Scientist: What surface does this minibinder cover on its target, a LysM domain-containing protein from Bacillaceae?

The target sequence: MKKGKAWVMAVLCGIFFFAGHADAATIHTVKRGDTLWKIAKQYGVPLKQLMQKNRKDDRLYPGEKLIIPNAGITAAEKDLLARLVHAEAKGEPYAGKVAVATVVLNRVDHPDFPDTIRAVIYERSGGHYAFTPVANGTINEPADRESYRAVEEALAFRGLGNGSLYFYNPKTAKSKWLRSRPVTVVIGNHVFAK

The starting binder, our first reference: EEEEESALTEEEIEELQRIKEQFPELNFLDAFDLSKMDSKDQLMIVIVYIEKIRELVENGNKEAPGALKLLNKIKKDLQKAIKEEEEE

Colleague: It covers a hydrophobic patch around target W37, F157 and L160, bordered by the charged K38, K48, D58 and E153. The complexes are modeled, so every structure and binding outcome here is a prediction, not a measurement.

Scientist: What about binder changes D33->L + V48->L + E51->M + K52->Y? D33 grazes target N162, V48 lies against target W37 and F157, E51 hydrogen-bonds to target T35, and K52 pairs with target E153.

Colleague: Predicted binding is greatly reduced. The variant has no reliable placement on the target, so contacts cannot tell us which change matters.

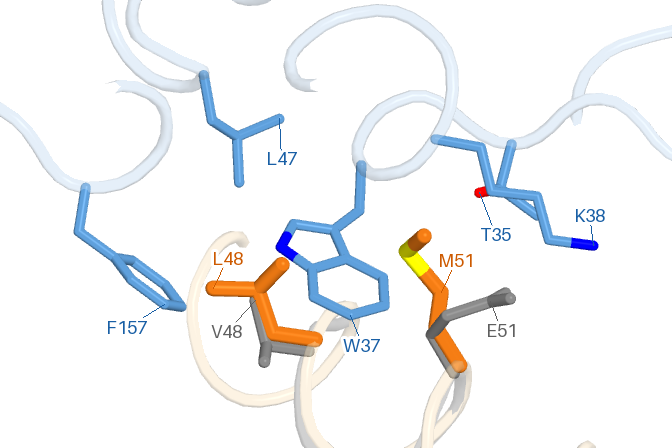
E51->M and V48->L are overlaid on the reference pose, with old side chains gray, new ones orange, and target residues, including T35, W37 and F157, blue. Throughout, dashed lines are the polar contacts of just the one model drawn; the text counts only contacts that most of the models share.

Scientist: And D30->Y + D33->R + M37->I + D41->Y? The first three have only glancing contacts, while D41 forms a salt bridge with target K48.

Colleague: Computed binding goes down. Binder Y41 meets target K48 and L160 and hydrogen-bonds to Q52, while the other three make no lasting contact. Losing the charge pair may contribute.

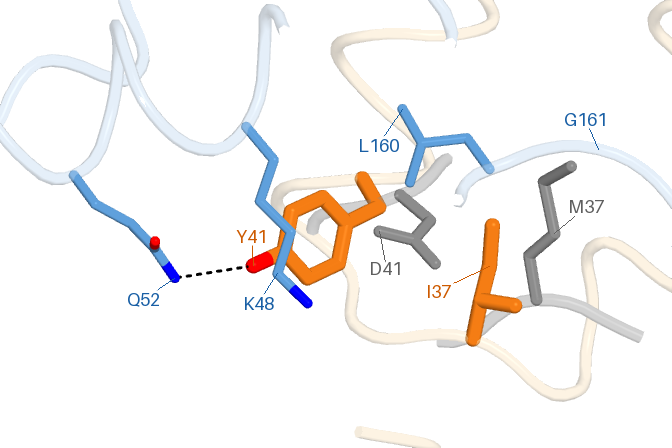
D41->Y and M37->I appear with target K48, Q52, L160 and G161.

Scientist: In binder helix 3, L43 brushes target D57. What does L43->M do?

Colleague: Predicted binding is essentially unchanged. The methionine finds no steady partner, and binder M44 loses contact with target L47, apparently at little cost.

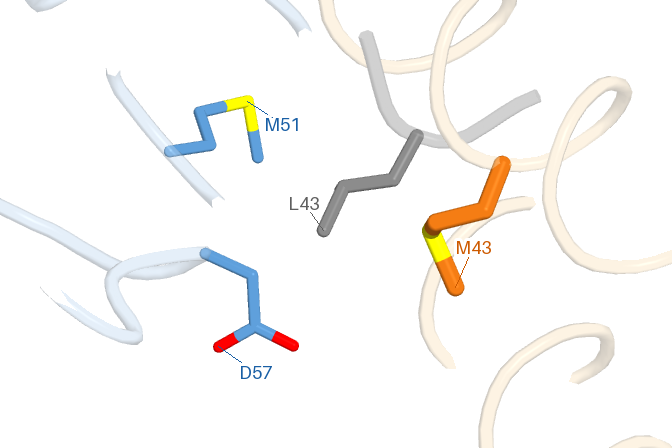
L43->M is shown with target M51 and D57.

Scientist: How about D41->I + I47->N + E51->L + K52->D in that helix? I47 skims target M51 and D57, and the others make polar links to target K48, T35 and E153.

Colleague: This variant is predicted to bind more weakly. The binder shifts, those links disappear, and its V48 leaves target F157. The new side chains seem to offer little in return, with only I41 settling against target L160.

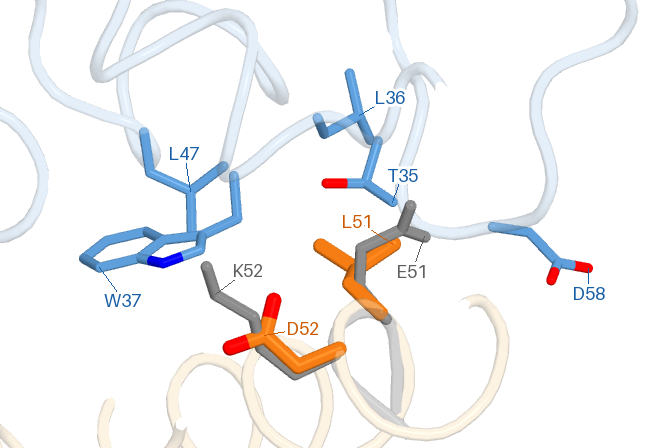
E51->L and K52->D appear near target T35, W37 and D58, with the reference overlaid on the new pose.

Scientist: What of E55->P + K75->R? E55 has no steady partner, and K75, in helix 4, just reaches target D58.

Colleague: Computed binding stays about level. Binder R75 rests against target D58, but it keeps the same charge, which may explain the similar result. Proline usually disturbs helices, yet seems tolerated here.

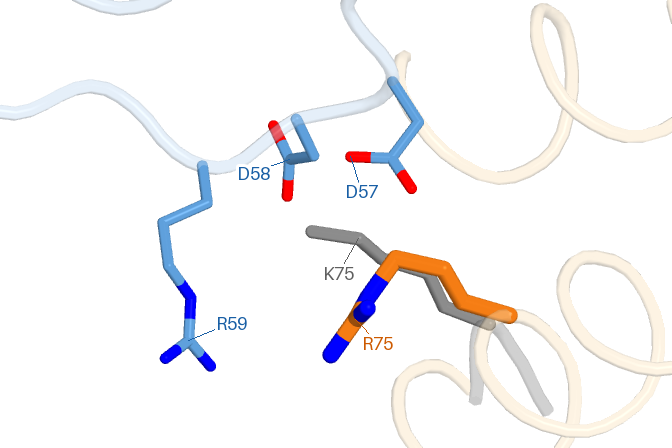
K75->R is drawn with target D57, D58 and R59.

Scientist: And I82->K, at a helix 4 position with no lasting target contact?

Colleague: The predicted effect is neutral. Lysine makes none either, so the position probably lies outside the interface.

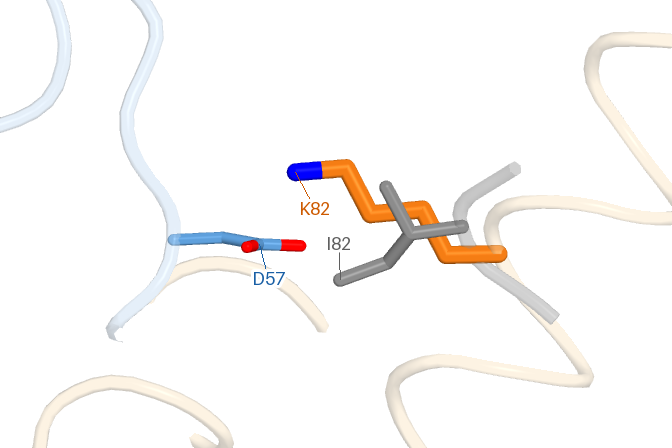
I82->K is shown with target D57.

Scientist: Binder F28, in helix 2, sits against target A95, V98 and F157. What happens with F28->W?

Colleague: Predicted binding is about the same. Tryptophan keeps those partners and adds target E153, suggesting that a larger ring fits but brings no advantage.

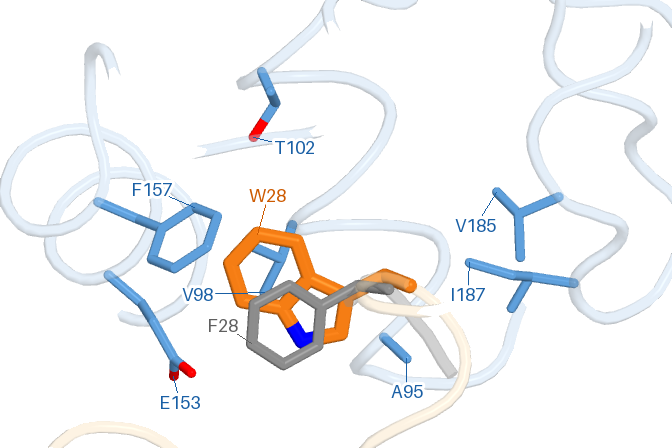
F28->W appears near target A95, V98, E153 and F157, with the reference overlaid on the new pose.

Scientist: What about M44->D + V48->F + E51->H + Q79->Y? M44 nestles among target L47, K48, M51 and L160. V48 and E51 both touch target W37, and Q79 grazes target D57 and D58.

Colleague: The predicted effect is negative. The pose moves, with binder F48 and H51 reaching target L47 and Y79 unengaged. Binder D44 pairs with target K48 but loses L47 and M51. A charge may suit that greasy spot poorly, though this variant does not isolate it.

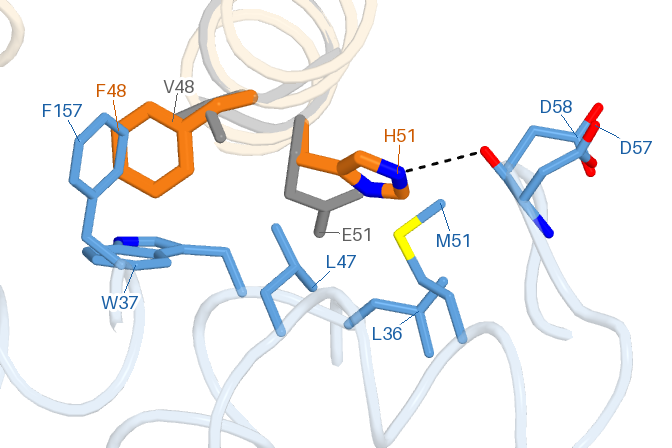
E51->H and V48->F appear near target W37, L47 and F157, with the reference overlaid on the new pose.

Scientist: And I47->F, where the isoleucine only skims target M51 and D57?

Colleague: Predicted binding is improved, and this becomes the reference. The ring lies against target M51, D57 and D58, probably filling space that isoleucine leaves open.

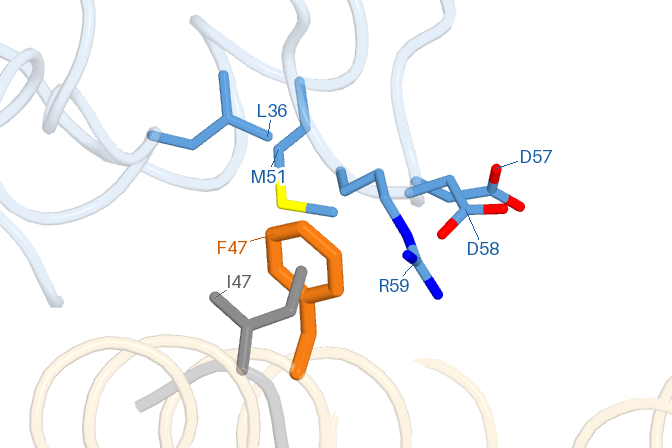
I47->F is drawn with target M51, D57 and D58.

Scientist: What comes of F28->H + F32->L + F47->L + E55->L? F28 now touches target W37, Y94, E153 and F157, and loop residue F32 touches target F157 and G161. F47 has its new partners, and E55 brushes target K38.

Colleague: Computed binding goes down sharply. Binder H28 keeps only target F157, L32 merely grazes target L160, L47 loses target D57, and L55 has no steady partner. Replacing the phenylalanines together likely thins the hydrophobic packing.

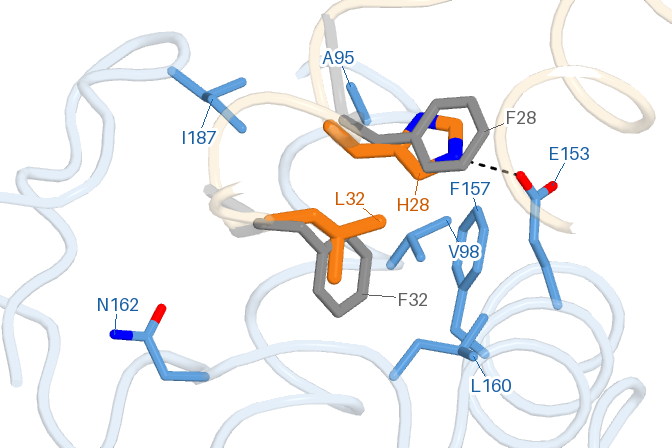
F28->H and F32->L appear near target F157 and L160, with the reference overlaid on the new pose.

Scientist: How about E51->M + K52->I? E51 hydrogen-bonds to target T35 and touches W37, while K52 now sits near target K41, a like charge.

Colleague: This variant is predicted to bind much more tightly and becomes the reference. Binder M51 spreads across target T35, L36, W37, L47 and D58, and I52 meets target W37. Elsewhere, binder A31 gains target A95 and A99, and R54 pairs with target D58. Covering the tryptophan and removing a repulsion may both help. E51->M also occurs in the first variant, so its context evidently matters.

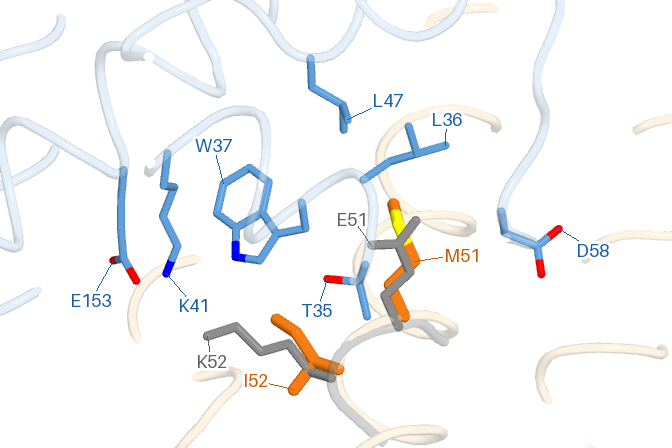
E51->M and K52->I are shown with target T35, W37, K41 and D58.

Scientist: And F32->R + F47->V + I50->V + K75->R? F32 rests on target F157 and G161, and the other three all contact target D58.

Colleague: The predicted effect is strongly negative, and no dependable pose emerges. Since K75->R is tolerated earlier, I suspect the lost rings or the charge beside target F157, but no contacts can confirm that.

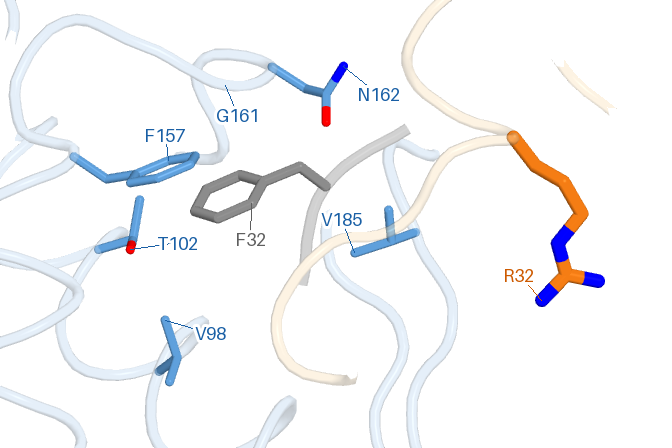
F32->R is overlaid on the reference pose near target F157 and G161.

Scientist: What about F28->D + L29->V + D33->V + D41->F? F28 and L29 touch target F157, D33 has a backbone hydrogen bond to target N162, and D41 pairs with target K48.

Colleague: Predicted binding is reduced by a wide margin. No trustworthy pose remains, but a carboxylate facing aromatic residues and a lost salt bridge are plausible costs.

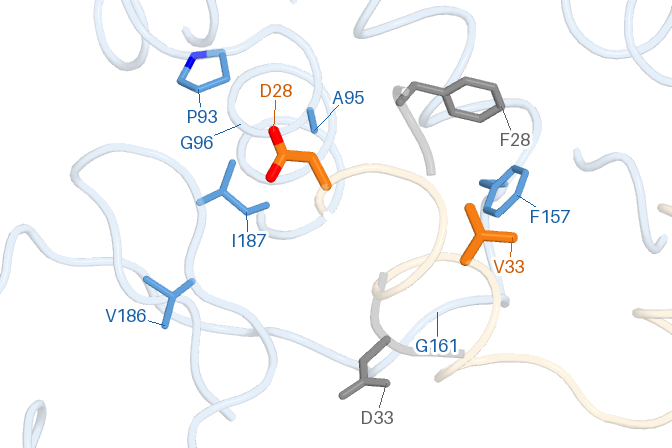
F28->D and D33->V are overlaid on the reference pose near target A95, F157 and G161.

Scientist: What happens with D41->Y + F47->N + M51->F + R54->Q? D41 and R54 form salt bridges with target K48 and D58, F47 covers target M51, and the binder's own M51 lies by target W37 and L47.

Colleague: The variant is predicted to bind far more weakly. Both bridges vanish, binder N47 retains only target D58, and binder F51 touches target T35, W37 and K38 but misses L36 and L47. Packing and charge losses probably add up.

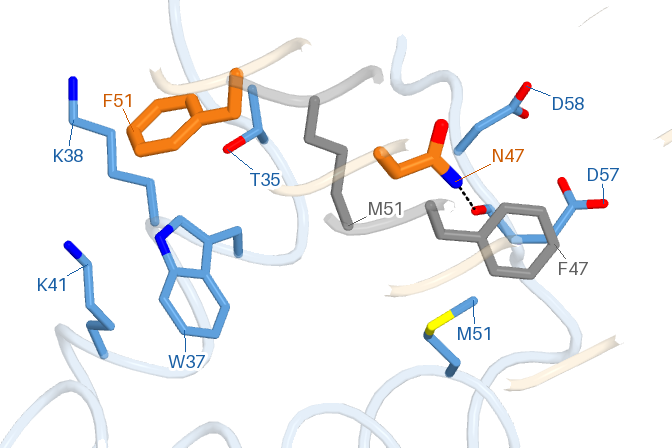
M51->F and F47->N appear with target W37, K38, M51 and D58.

Scientist: And D33->N alone, at the loop position bonded to target N162?

Colleague: Computed binding goes down. Asparagine keeps that backbone hydrogen bond and adds one to the backbone of target T184, so the contacts do not explain the drop.

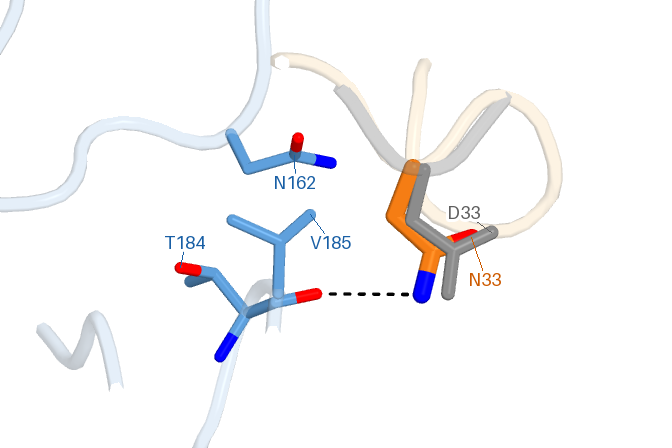
D33->N is drawn with target N162, T184 and V185.

Scientist: How about F28->M + D30->K + D33->N + E55->D? F28 touches target W37, Y94, E153 and F157, D30 grazes target A95 and I187, D33 bonds to target N162, and E55 pairs with target K38.

Colleague: Computed binding goes up, and all four changes enter the reference. Binder M28 keeps its partners except target W37, K30 makes only light contact, N33 again reaches target T184, and D55 holds the salt bridge. Because D33->N alone is unfavorable, the gain presumably comes from the others or the combination. The contacts show no clear cause.

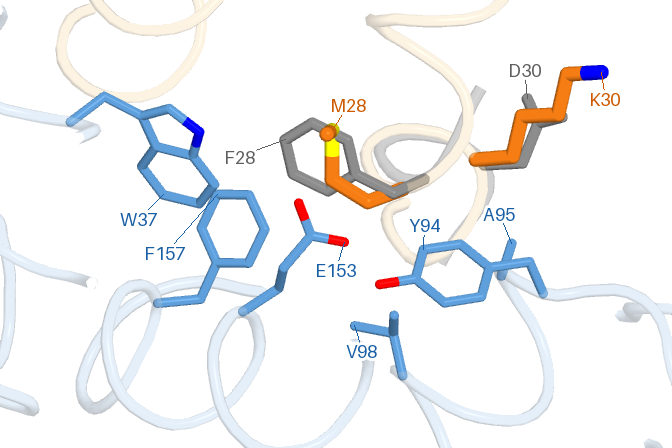
F28->M and D30->K are shown with target W37, Y94, A95 and F157.

Scientist: Binder N27, in helix 2, brushes target Y94 and A95. What does N27->E do?

Colleague: It leaves predicted binding about unchanged. Glutamate leans on target Y94, a contact perhaps too peripheral to matter.

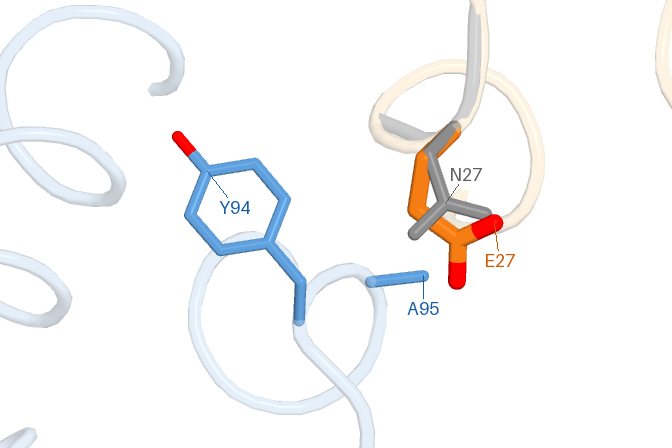
N27->E appears with target Y94 and A95.

Scientist: And V48->K, where valine lies against target W37 and F157?

Colleague: Predicted binding is severely reduced, with no reliable pose. Lysine probably brings too much length, and a charge that is costly to bury against those rings.

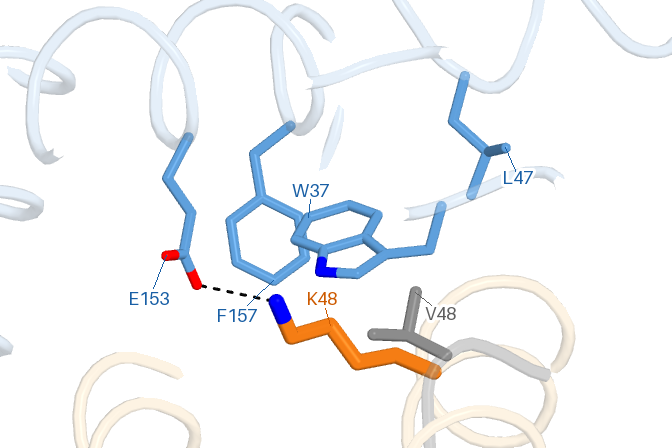
V48->K is overlaid on the reference pose near target W37 and F157.

Scientist: Which design comes out best overall?

Colleague: The one carrying F28->M + D30->K + D33->N + I47->F + E51->M + K52->I + E55->D. It is predicted to bind far more tightly than the start, with a confidently modeled interface.

Its sequence: EEEEESALTEEEIEELQRIKEQFPELNMLKAFNLSKMDSKDQLMIVFVYIMIIRDLVENGNKEAPGALKLLNKIKKDLQKAIKEEEEE

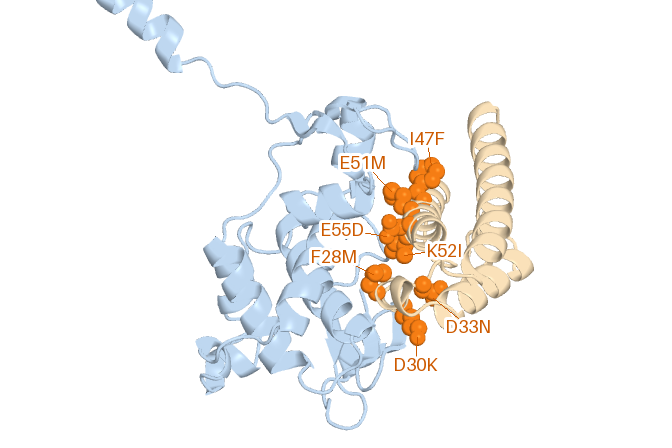
The final complex shows the target in pale blue and the binder in pale orange, with side chains that differ from the start as orange spheres.

Scientist: So what does this target want from a binder?

Colleague: The predictions favor a hydrophobic face on binder helix 3, with methionine at 44 and 51, a phenyl ring at 47, compact valine at 48 and isoleucine at 52. Together these cover target W37, L47, M51 and F157. Nonpolar binder residues at 28, 29, 32 and 45 also surround target F157, and position 28 accepts phenylalanine, tryptophan or methionine.

Around that patch, the favored design matches charges, setting binder D41 and D55 against target K48 and K38, and binder R54 and K75 against target D58. The predictions argue directly against lysine at binder position 48. Less certainly, because those changes come in groups, they disfavor charges at 28, 32 or 44, smaller side chains at 47, and giving up the salt bridge at 41.